Antibody design against the bacterial molybdopterin synthase sulfur carrier subunit

Target sequence: MSIITVKIPTPLRPLTAGQAEVKIEGATVGEVLRKMDSQFKGFGDRVLDDGQTVKRFINVFVNEDNIRDKKELDTELKNGDTISILPSIAGGKLATKRHKIYKKFL

Starting Fv, with heavy (HC) and light (LC) chains each numbered sequentially: VH: EVQLVESGGGLVQPGGSLRLSCAASGFEITTRDMHWVRQAPGKGLEWVASIDATFGVTSYADSVKGRFTISADTSKNTAYLQMNSLRAEDTAVYYCARFSYKGLDYWGQGTLVTVSS VL: DIQMTQSPSSLSASVGDRVTITCRASQSIGNKLAWYQQKPGKAPKLLIYSASSLQSGVPSRFSGSRSGTDFTLTISSLQPEDFATYYCQQLESIPFTFGQGTKVEIK

Structure prediction before any mutation:
């Protein structure tokens, strides 16, 4: 069981009572995101398509790595890992690494 | 019941402008990306633009980039397509559609835009 | 951009015929392909998603398959209501391109 920090981008903070970070336990990205939805009503609908996949214009990072380059929602987590939820960069292209341009959403 | 209703189509001269509306009901547009797809008379489907209403992220086909703007008003549960510098080749039925990992699972009935002298 | 080459552009068939329509992607798209049906004067309707999964309410005579970058829509026994135009769409990357369409007509 791993304790994970979920960094909440500004547009989603109304769903988490203004919290910029939430600590949550989970073994995979999918488990953590589903627990986030369970704890914060409407969270999953903003990040996931029908609970099945990350929305096309959303990037999810484990630390600095985009989960689309790993096992997506099945990506395994280690204790102390950070999940970041960020929008796609212009034109719908998916970022491979977390970029400083995202700081306007942190 | 999911419904999408387009409006705002009509006849416009080249170089003119129109704004299309897509009123959504049965779901919140913050939960699904919204797309515009067009179909010229007797032709196939062409993807035009998409928006994520939560983050305001937009994307455009090259054929409309710089001339069209997709937007959303979440308080009205409505997506828009502002079309500027219209050309004859923009003549088409414009559909709005809801997007998910499955693709475009719900479509409106379309609104006709005719660009003619 | 990913090009979707759809064939044939049209075909004529009789009720009860097995109909096969193909799309080829110009590069790998995995399973991120949808098939749509469009009848004259109507909006398209989603038939198949993720290359082979049947959308709710779509008759089981419709099926989809994938071999690499080649995708196939099959109608096992054509019915009168299946005379329409069919489109594939790739969902891998922007722009989300469609095939040119296949018109299925009564013989």
């Amino acid at each position: 069981m791993s304790i994970i920090t979920v960094k909440i981008p500004t547009p989603l903070r109304p769903l988490t009572a203004g919290q910029a970070e939430v600590k949550i336990e989970g073994a995979t990205v999918g488990e953590v995101l589903r627990k986030m939805d369970s704890q914060f009503k409407g969270f999953g609908d903003r990040v996931l398509d029908d609970g099945q996949t990350v929305k096309r214009f959303i990037n999810v990072f484990v630390n600095e790595d985009n989960i689309r380059d790993k096992k997506e929602l099945d990506t395994e987590l280690k204790n102390g890992d950070t999940i970041s939820i960020l929008p796609s960069i212009a034109g719908g292209k998916l970022a491979t690494k977390r970029h400083k341009i995202y700081k306007k959403f942190l | 019941e999911v419904q999408l209703v387009e409006s705002g189509g009509g006849l416009v001269q080249p170089g003119g402008s129109l704004r299309l509306s897509c009123a959504a009901s049965g779901f919140e547009i913050t939960t699904r990306d919204m797309h515009w797809v067009r179909q010229a008379p007797g032709k196939g489907l062409e993807w035009v633009a998409s928006i994520d209403a939560t983050f305001g992220v937009t994307s455009y086909a090259d054929s409309v980039k710089g001339r069209f703007t997709i937007s959303a008003d979440t308080s009205k549960n409505t997506a828009y397509l502002q079309m500027n510098s219209l050309r004859a080749e923009d003549t088409a039925v414009y559909y709005c559609a809801r997007f998910s990992y499955k693709g475009l699972d719900y479509w409106g009935q379309g609104t006709l835009v005719t660009v003619s002298s | 951009d990913i090009q979707m080459t759809q064939s044939p552009s049209s075909l004529s068939a009789s009720v009860g015929d097995r109909v096969t329509i193909t799309c080829r992607a110009s590069q790998s798209i995995g399973n991120k392909l949808a098939w749509y049906q469009q009848k004259p004067g109507k909006a398209p309707k989603l038939l198949i998603y993720s290359a082979s999964s049947l959308q709710s309410g779509v008759p089981s005579r419709f099926s989809g398959s994938r071999s690499g970058t080649d995708f196939t829509l099959t109608i096992s026994s054509l019915q009168p209501e299946d005379f329409a135009t069919y489109y594939c769409q790739q969902l891998e990357s922007i722009p989300f391109t469609f095939g040119q369409g296949t018109k299925v007509e009564i013989k």

All structures and binding outcomes here are computational predictions, and none has been measured.

1. HC Ser100, in CDR-H3, only grazes target Asp49. What does Ser100Lys do? The calculation finds essentially no change, so the starting design remains the current lead. The lysine forms a salt bridge with target Asp50, as does HC Asp52 with target Lys55. These gains may be offset as HC Thr31 loses its backbone hydrogen bond to target Lys55 and HC Phe99 its packing against target Arg56.

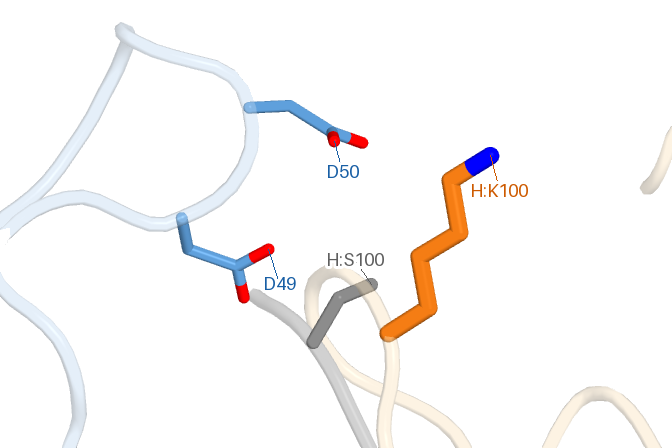
HC Ser100Lys near target Asp49 and Asp50, with the old side chain gray, the new one orange and target residues blue. Each close-up shows one of several predicted models, with close polar atoms joined by dashes; the text follows the consensus of the predictions, so the two can differ.

2. HC Arg32, in CDR-H1, forms a salt bridge with target Asp50. How does Arg32His fare? It is strongly disfavored by the calculation, which finds no reliable binding arrangement. Histidine is shorter and mostly neutral, so it probably cannot maintain the charge pairing.

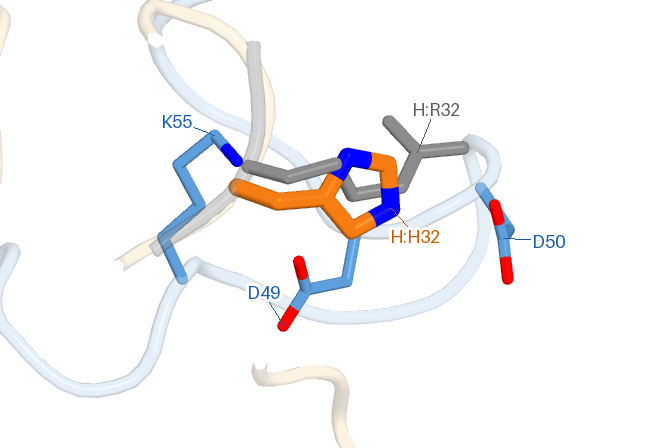
HC Arg32His beside target Asp49, Asp50 and Lys55.

3. HC Phe55, in CDR-H2, rests against target Pro9, Pro11, Leu12, Ile58, Pro87 and Phe105. What follows from Phe55Arg? By the model, the variant is far less likely to bind, and its placement is uncertain. This patch is nonpolar, and arginine would presumably bury a charge where the aromatic ring fits.

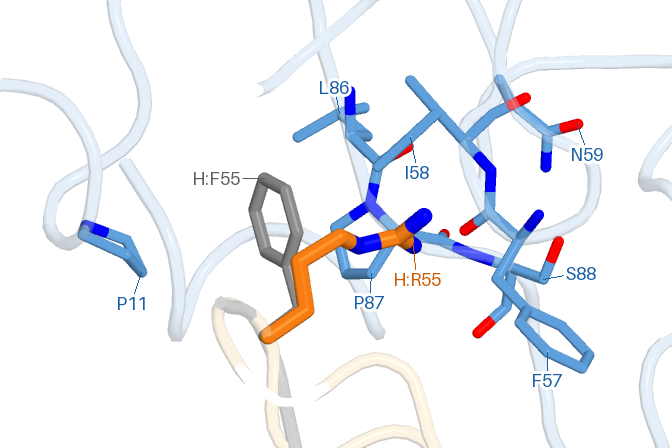
HC Phe55Arg overlaid on the current lead's pose, with target Pro11, Phe57, Ile58 and Pro87.

4. Suppose HC Arg32, the partner of target Asp50, undergoes the replacement Arg32Ile. What is the effect? This is computed to be highly unfavorable, with no dependable structure to inspect. As with histidine, the likely problem is the loss of a long, positive side chain facing an acidic target loop.

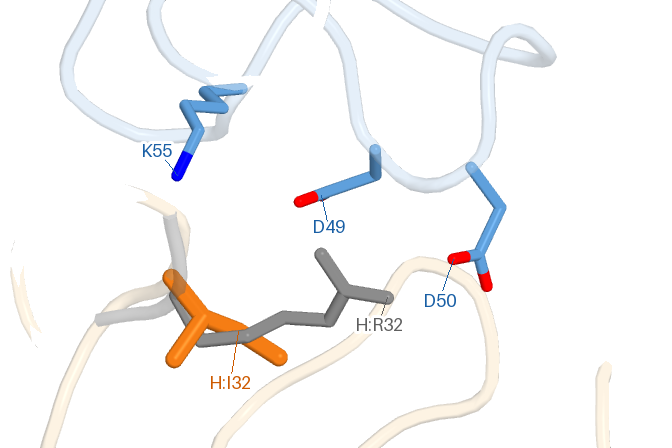
HC Arg32Ile overlaid on the current lead's pose, with target Asp49, Asp50 and Lys55.

5. LC Glu92, in CDR-L3, hydrogen-bonds through its backbone to target Arg56. What happens with Glu92Tyr? The replacement is predicted to destabilize the complex and is dropped. Tyrosine hardly meets Arg56, although HC Asp33 gains a salt bridge to target Lys55. Glutamate's negative charge may help hold this loop against the arginine.

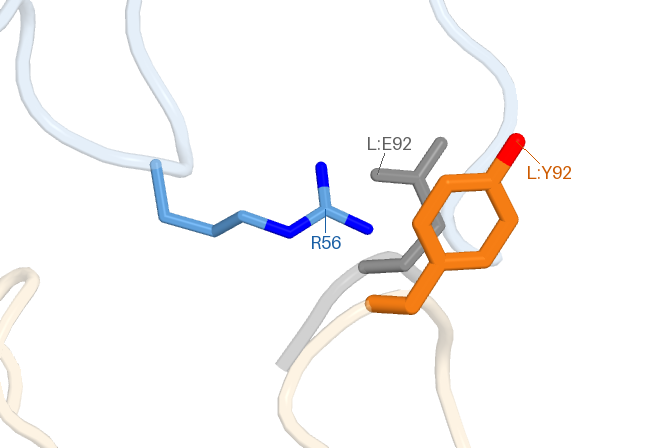
LC Glu92Tyr next to target Arg56.

6. HC Ser59, in CDR-H2, touches target Phe57 and Gly91 and hydrogen-bonds to the backbone of target Gly92. How does Ser59Asn compare? It is favored by the calculation and becomes the current lead. Asparagine keeps only the Phe57 contact, while the HC Thr30 backbone gains a hydrogen bond to target Lys55. HC Asp33 and Ser50 loosen from target Phe57, and HC Phe55 from target Phe105. These shifts do not readily explain the gain.

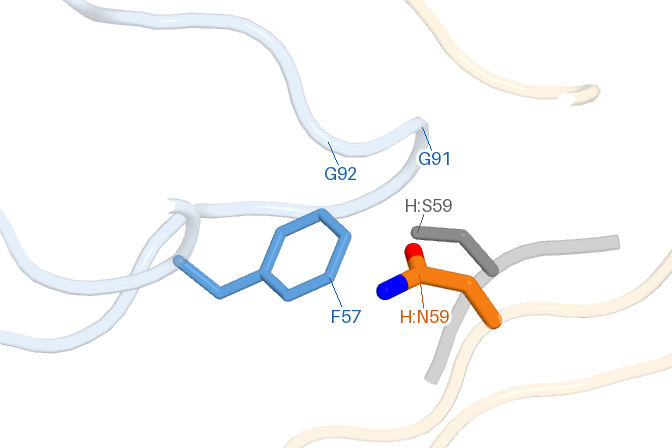
HC Ser59Asn with target Phe57, Gly91 and Gly92.

7. HC Asn59 now lies against target Phe57, while HC Lys102, in CDR-H3, just brushes target Asp50. What comes of combining Asn59Ser with Lys102Leu? The pair is predicted to destabilize the complex severely, leaving no trustworthy arrangement. Restoring serine undoes round 6, but the size of the drop suggests that leucine also costs something, perhaps the lysine's attraction to the acidic loop.

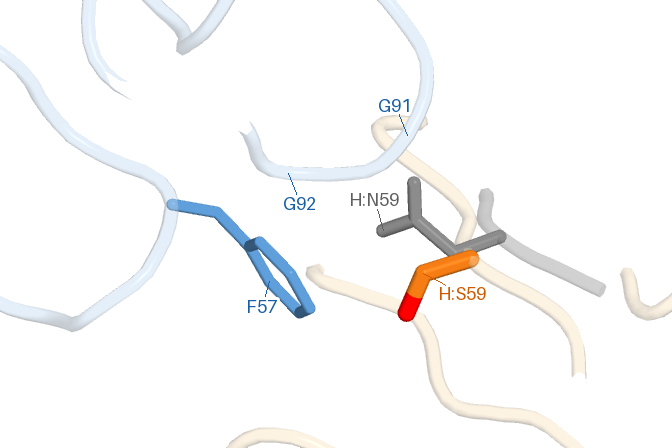
HC Asn59Ser with target Phe57, Gly91 and Gly92.

8. HC Thr54, in CDR-H2, sits against target Arg46. What does the model make of Thr54Arg? It finds binding much less likely and cannot place the antibody with confidence. A long, positive side chain could both crowd this site and repel Arg46.

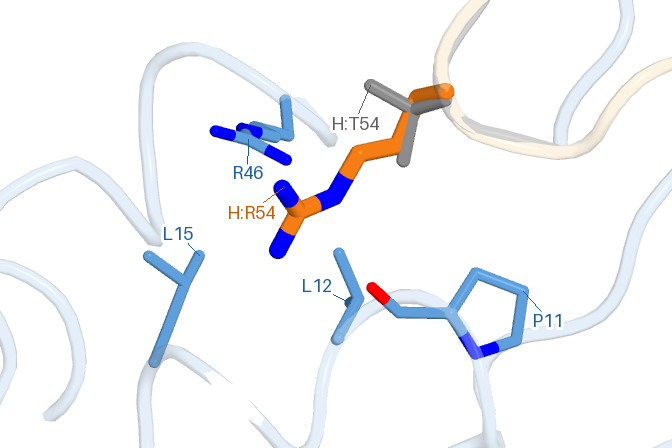
HC Thr54Arg overlaid on the current lead's pose, with target Pro11, Leu12, Leu15 and Arg46.

9. And what of the opposite charge, HC Thr54Asp, at the same contact with target Arg46? This too is strongly disfavored by the calculation, again without a reliable structure. Charge pairing alone therefore seems a poor guide here. With target Pro11 and Leu12 nearby, the site may prefer a small, neutral residue that tolerates partial burial.

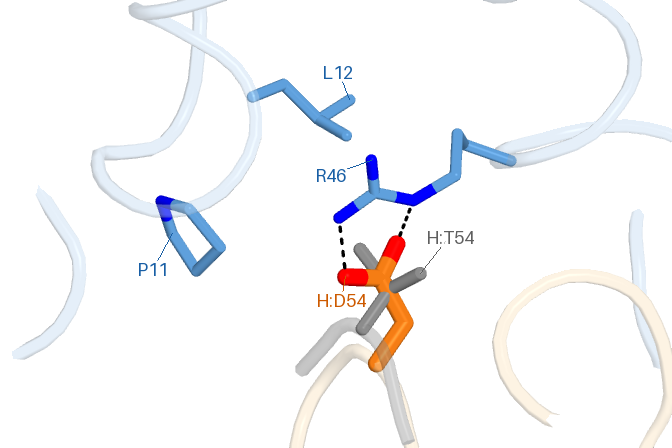
HC Thr54Asp near target Pro11, Leu12 and Arg46.

10. HC Ser50, in CDR-H2, makes only glancing contact with target Phe57 in the current lead. How does Ser50Val turn out? It is computed to be unfavorable, so serine stays. Valine does reach Phe57, and some packing lost in round 6 returns. However, HC Asn59 trades Phe57 for a hydrogen bond to the target Gly91 backbone, HC Thr30 loses its bond to target Lys55, and HC Phe55 leaves target Leu12. The extra bulk may displace neighboring contacts.

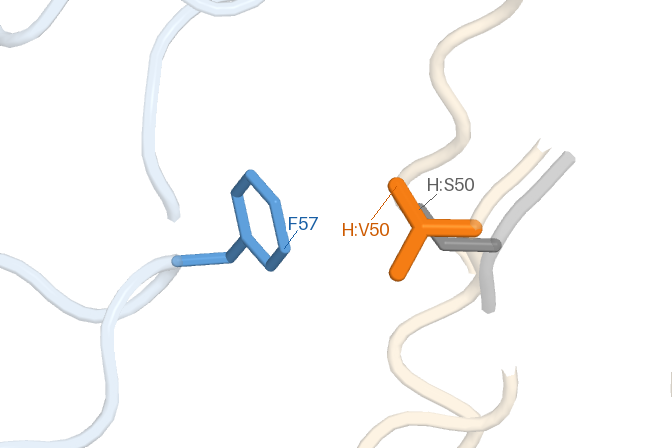
HC Ser50Val beside target Phe57.

11. HC Tyr101, in CDR-H3, meets target Asp49 through packing and a backbone hydrogen bond, while LC Leu91, in CDR-L3, skims target Arg56. What results from HC Tyr101Asn together with LC Leu91Tyr? The pair is predicted to stabilize the complex, and both are carried forward. Asparagine retains the Asp49 contacts and adds hydrogen bonds to target Thr53 and the backbones of target Val54 and Arg56. The new tyrosine only brushes target Arg56 and Phe57. Among other shifts, HC Thr54 hydrogen-bonds to target Arg46, and HC Arg32 pairs with target Asp49 while nearing the like-charged target Lys55. A compact amide plausibly suits this polar loop, but neither replacement is tested alone.

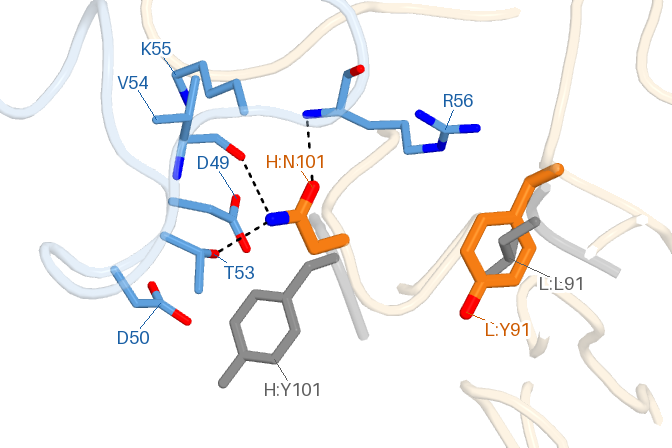
HC Tyr101Asn and LC Leu91Tyr with target Asp49, Thr53, Val54 and Arg56.

12. LC Ile94, in CDR-L3, now lies along target Gly91 and Gly92. What does Ile94Arg bring? The variant is more likely to bind, by the model, and becomes the current lead. Arginine packs against target Phe57, hydrogen-bonds to the target Ser88 backbone and makes a backbone-to-backbone bond with Gly91. Elsewhere, HC Phe55 regains target Leu12, and LC Lys32 approaches target Arg56. A long, unbranched side chain may reach Phe57 while letting the backbones pair.

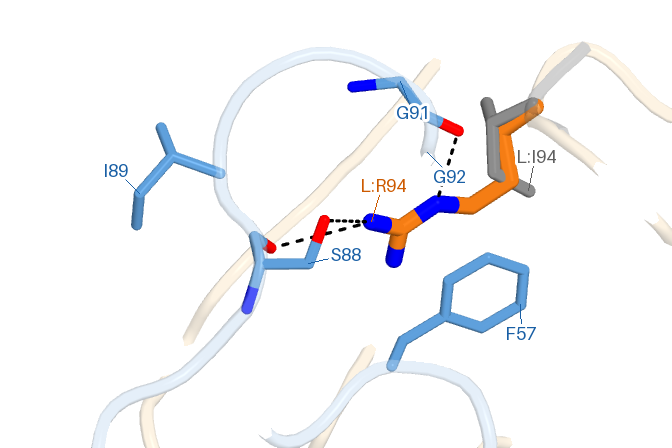
LC Ile94Arg with target Phe57, Ser88, Gly91 and Gly92.

13. The backbone of LC Tyr91 now hydrogen-bonds to target Arg56. Where does Tyr91Gln leave the design? It is disfavored by the calculation, and tyrosine is retained. Glutamine preserves that bond, and the HC Asn101 backbone gains one to Arg56, but LC Glu92 loses its salt bridge and backbone bond to the same arginine. The ring may help indirectly by positioning CDR-L3.

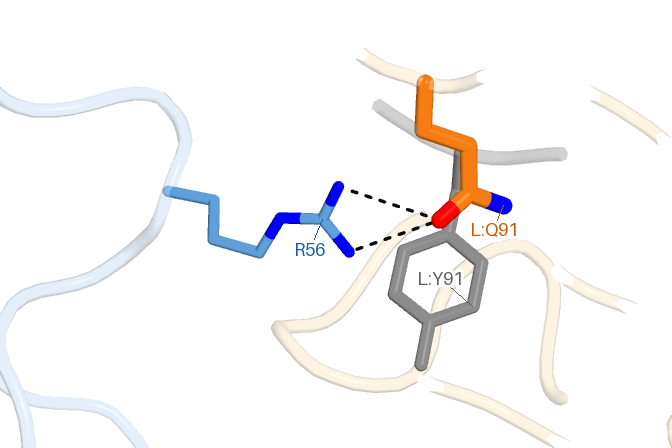
LC Tyr91Gln next to target Arg56.

14. HC Asp33, in CDR-H1, has only marginal contact with target Phe57. What is the consequence of Asp33Pro? The replacement is computed to be very unfavorable, and no convincing complex emerges. So faint a contact hardly explains this. Proline restricts the backbone and removes its amide hydrogen, which could distort the loop carrying HC Arg32.

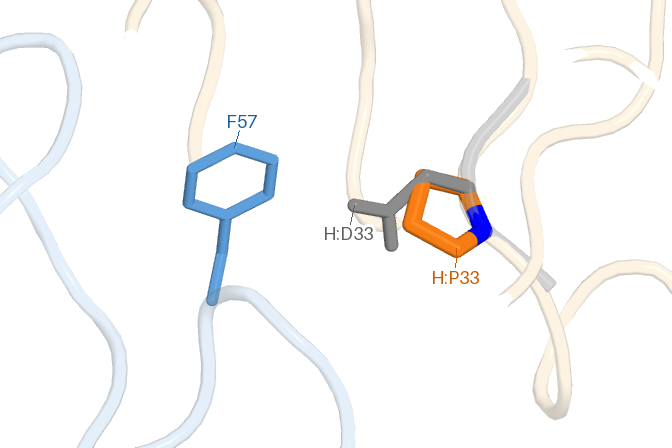
HC Asp33Pro overlaid on the current lead's pose, with target Phe57.

15. LC Lys32, in CDR-L1, lies against target Arg56, which is also positive. How does Lys32Tyr fare? The calculation favors it, and it joins the current lead. Tyrosine keeps the packing against Arg56, although LC Tyr91 loses its backbone bond to that residue. The likely benefit is relief of charge repulsion, and an aromatic ring is also a good neighbor for a guanidinium group.

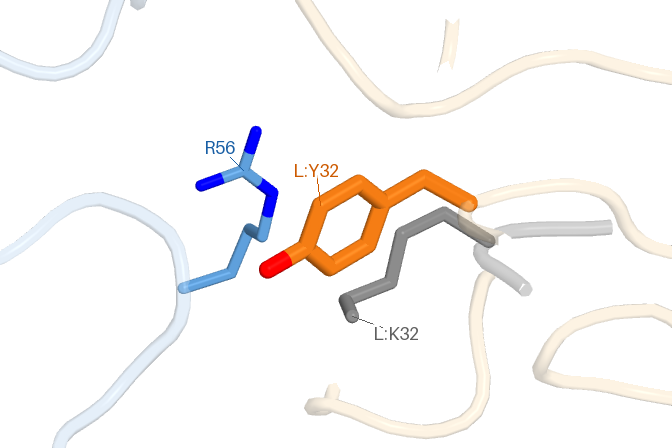
LC Lys32Tyr beside target Arg56.

16. HC Thr30, in CDR-H1, touches target Arg46, and HC Phe99, in CDR-H3, rests on target Arg56 and Phe57. What do Thr30Asp and Phe99Val do together? They are predicted to destabilize the complex greatly, and neither is kept. The new aspartate and HC Glu28 form salt bridges with Arg46, but HC Thr54 loses its hold on it, and valine makes no consistent target contact. The missing ring, the rearrangement around Arg46, or both could be responsible.

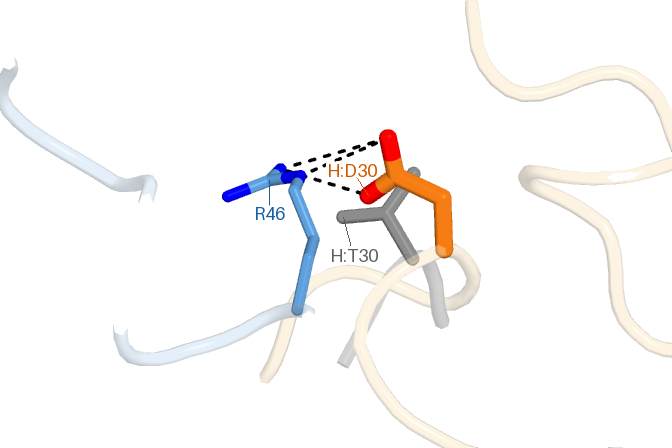
HC Thr30Asp near target Arg46.

17. LC Arg94 packs against target Phe57 and Gly91 and bonds to the backbones of target Ser88 and Gly91. What changes with Arg94Met? Predicted binding is about the same, so arginine stays. Methionine keeps the packing and the backbone pairing with Gly91 but lacks the Ser88 bond. This suggests that length and shape matter more here than charge.

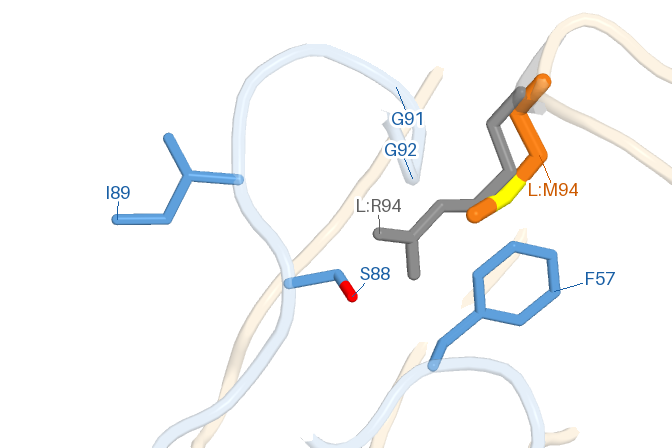
LC Arg94Met with target Phe57, Ser88 and Gly91.

18. HC Asn101 touches target Lys55 and hydrogen-bonds with target Asp49, Thr53, Val54 and Arg56, while LC Arg94 engages target Phe57, Ser88 and Gly91. How does HC Asn101Asp with LC Arg94Leu compare? By the model, this variant is less likely to bind, and it is set aside. Aspartate loses the bonds to the Val54 and Arg56 backbones and brings negative charge close to target Asp49 and Asp50. Leucine keeps the same contacts as methionine, making aspartate the likelier cause, though this round does not isolate it.

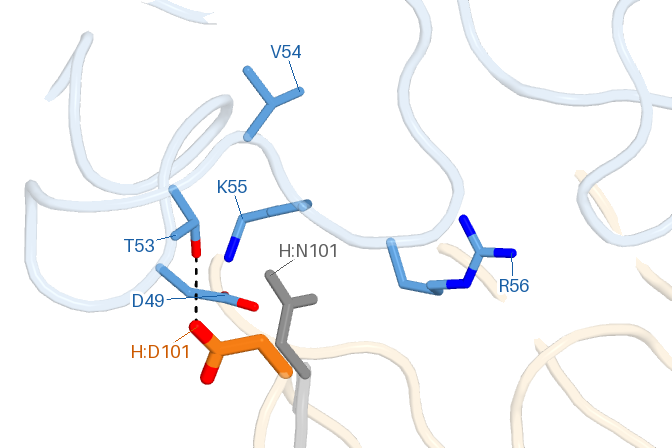
HC Asn101Asp with target Asp49, Thr53, Val54, Lys55 and Arg56.

The best design overall is: VH: EVQLVESGGGLVQPGGSLRLSCAASGFEITTRDMHWVRQAPGKGLEWVASIDATFGVTNYADSVKGRFTISADTSKNTAYLQMNSLRAEDTAVYYCARFSNKGLDYWGQGTLVTVSS VL: DIQMTQSPSSLSASVGDRVTITCRASQSIGNYLAWYQQKPGKAPKLLIYSASSLQSGVPSRFSGSRSGTDFTLTISSLQPEDFATYYCQQYESRPFTFGQGTKVEIK

It carries HC Ser59Asn and Tyr101Asn with LC Lys32Tyr, Leu91Tyr and Ile94Arg. The calculation strongly favors it over the starting design and predicts its interface with confidence.

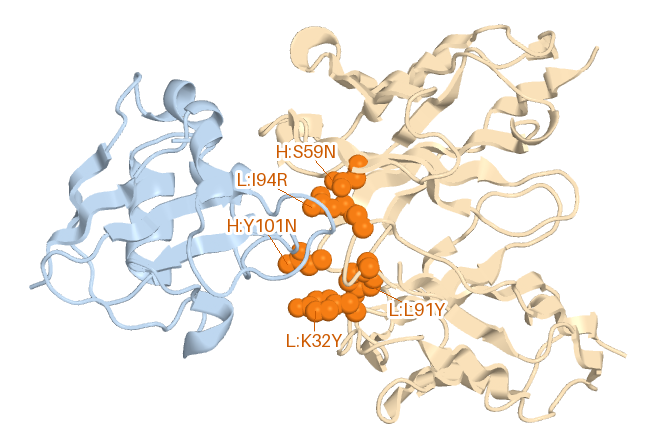
The final complex, with the target pale blue, the binder pale orange and side chains that differ from the start as orange spheres.

Against this target, the predictions favor an aromatic ring at HC 55 on the nonpolar patch around target Pro11, Ile58 and Pro87, with a small, neutral threonine at HC 54 beside target Arg46. The loop bearing target Asp49 and Asp50 appears best met by arginine at HC 32 and a neutral amide at HC 101. Around target Arg56 and Phe57, the preferred design has LC Tyr32, an acidic LC Glu92 and the rings of HC Phe99 and LC Phe96. A long side chain at LC 94, arginine or methionine, spans target Phe57 and Gly91. HC Asn59 and LC Tyr91 are preferred over serine and glutamine respectively, perhaps for indirect reasons.

The predictions argue against either charge at HC 54, arginine at HC 55, proline at HC 33, valine at HC 50 and removing the arginine at HC 32. They also suggest avoiding positive charge against target Arg56 and negative charge against the acidic loop. A new salt bridge does not by itself improve predicted binding when existing contacts are lost along the way.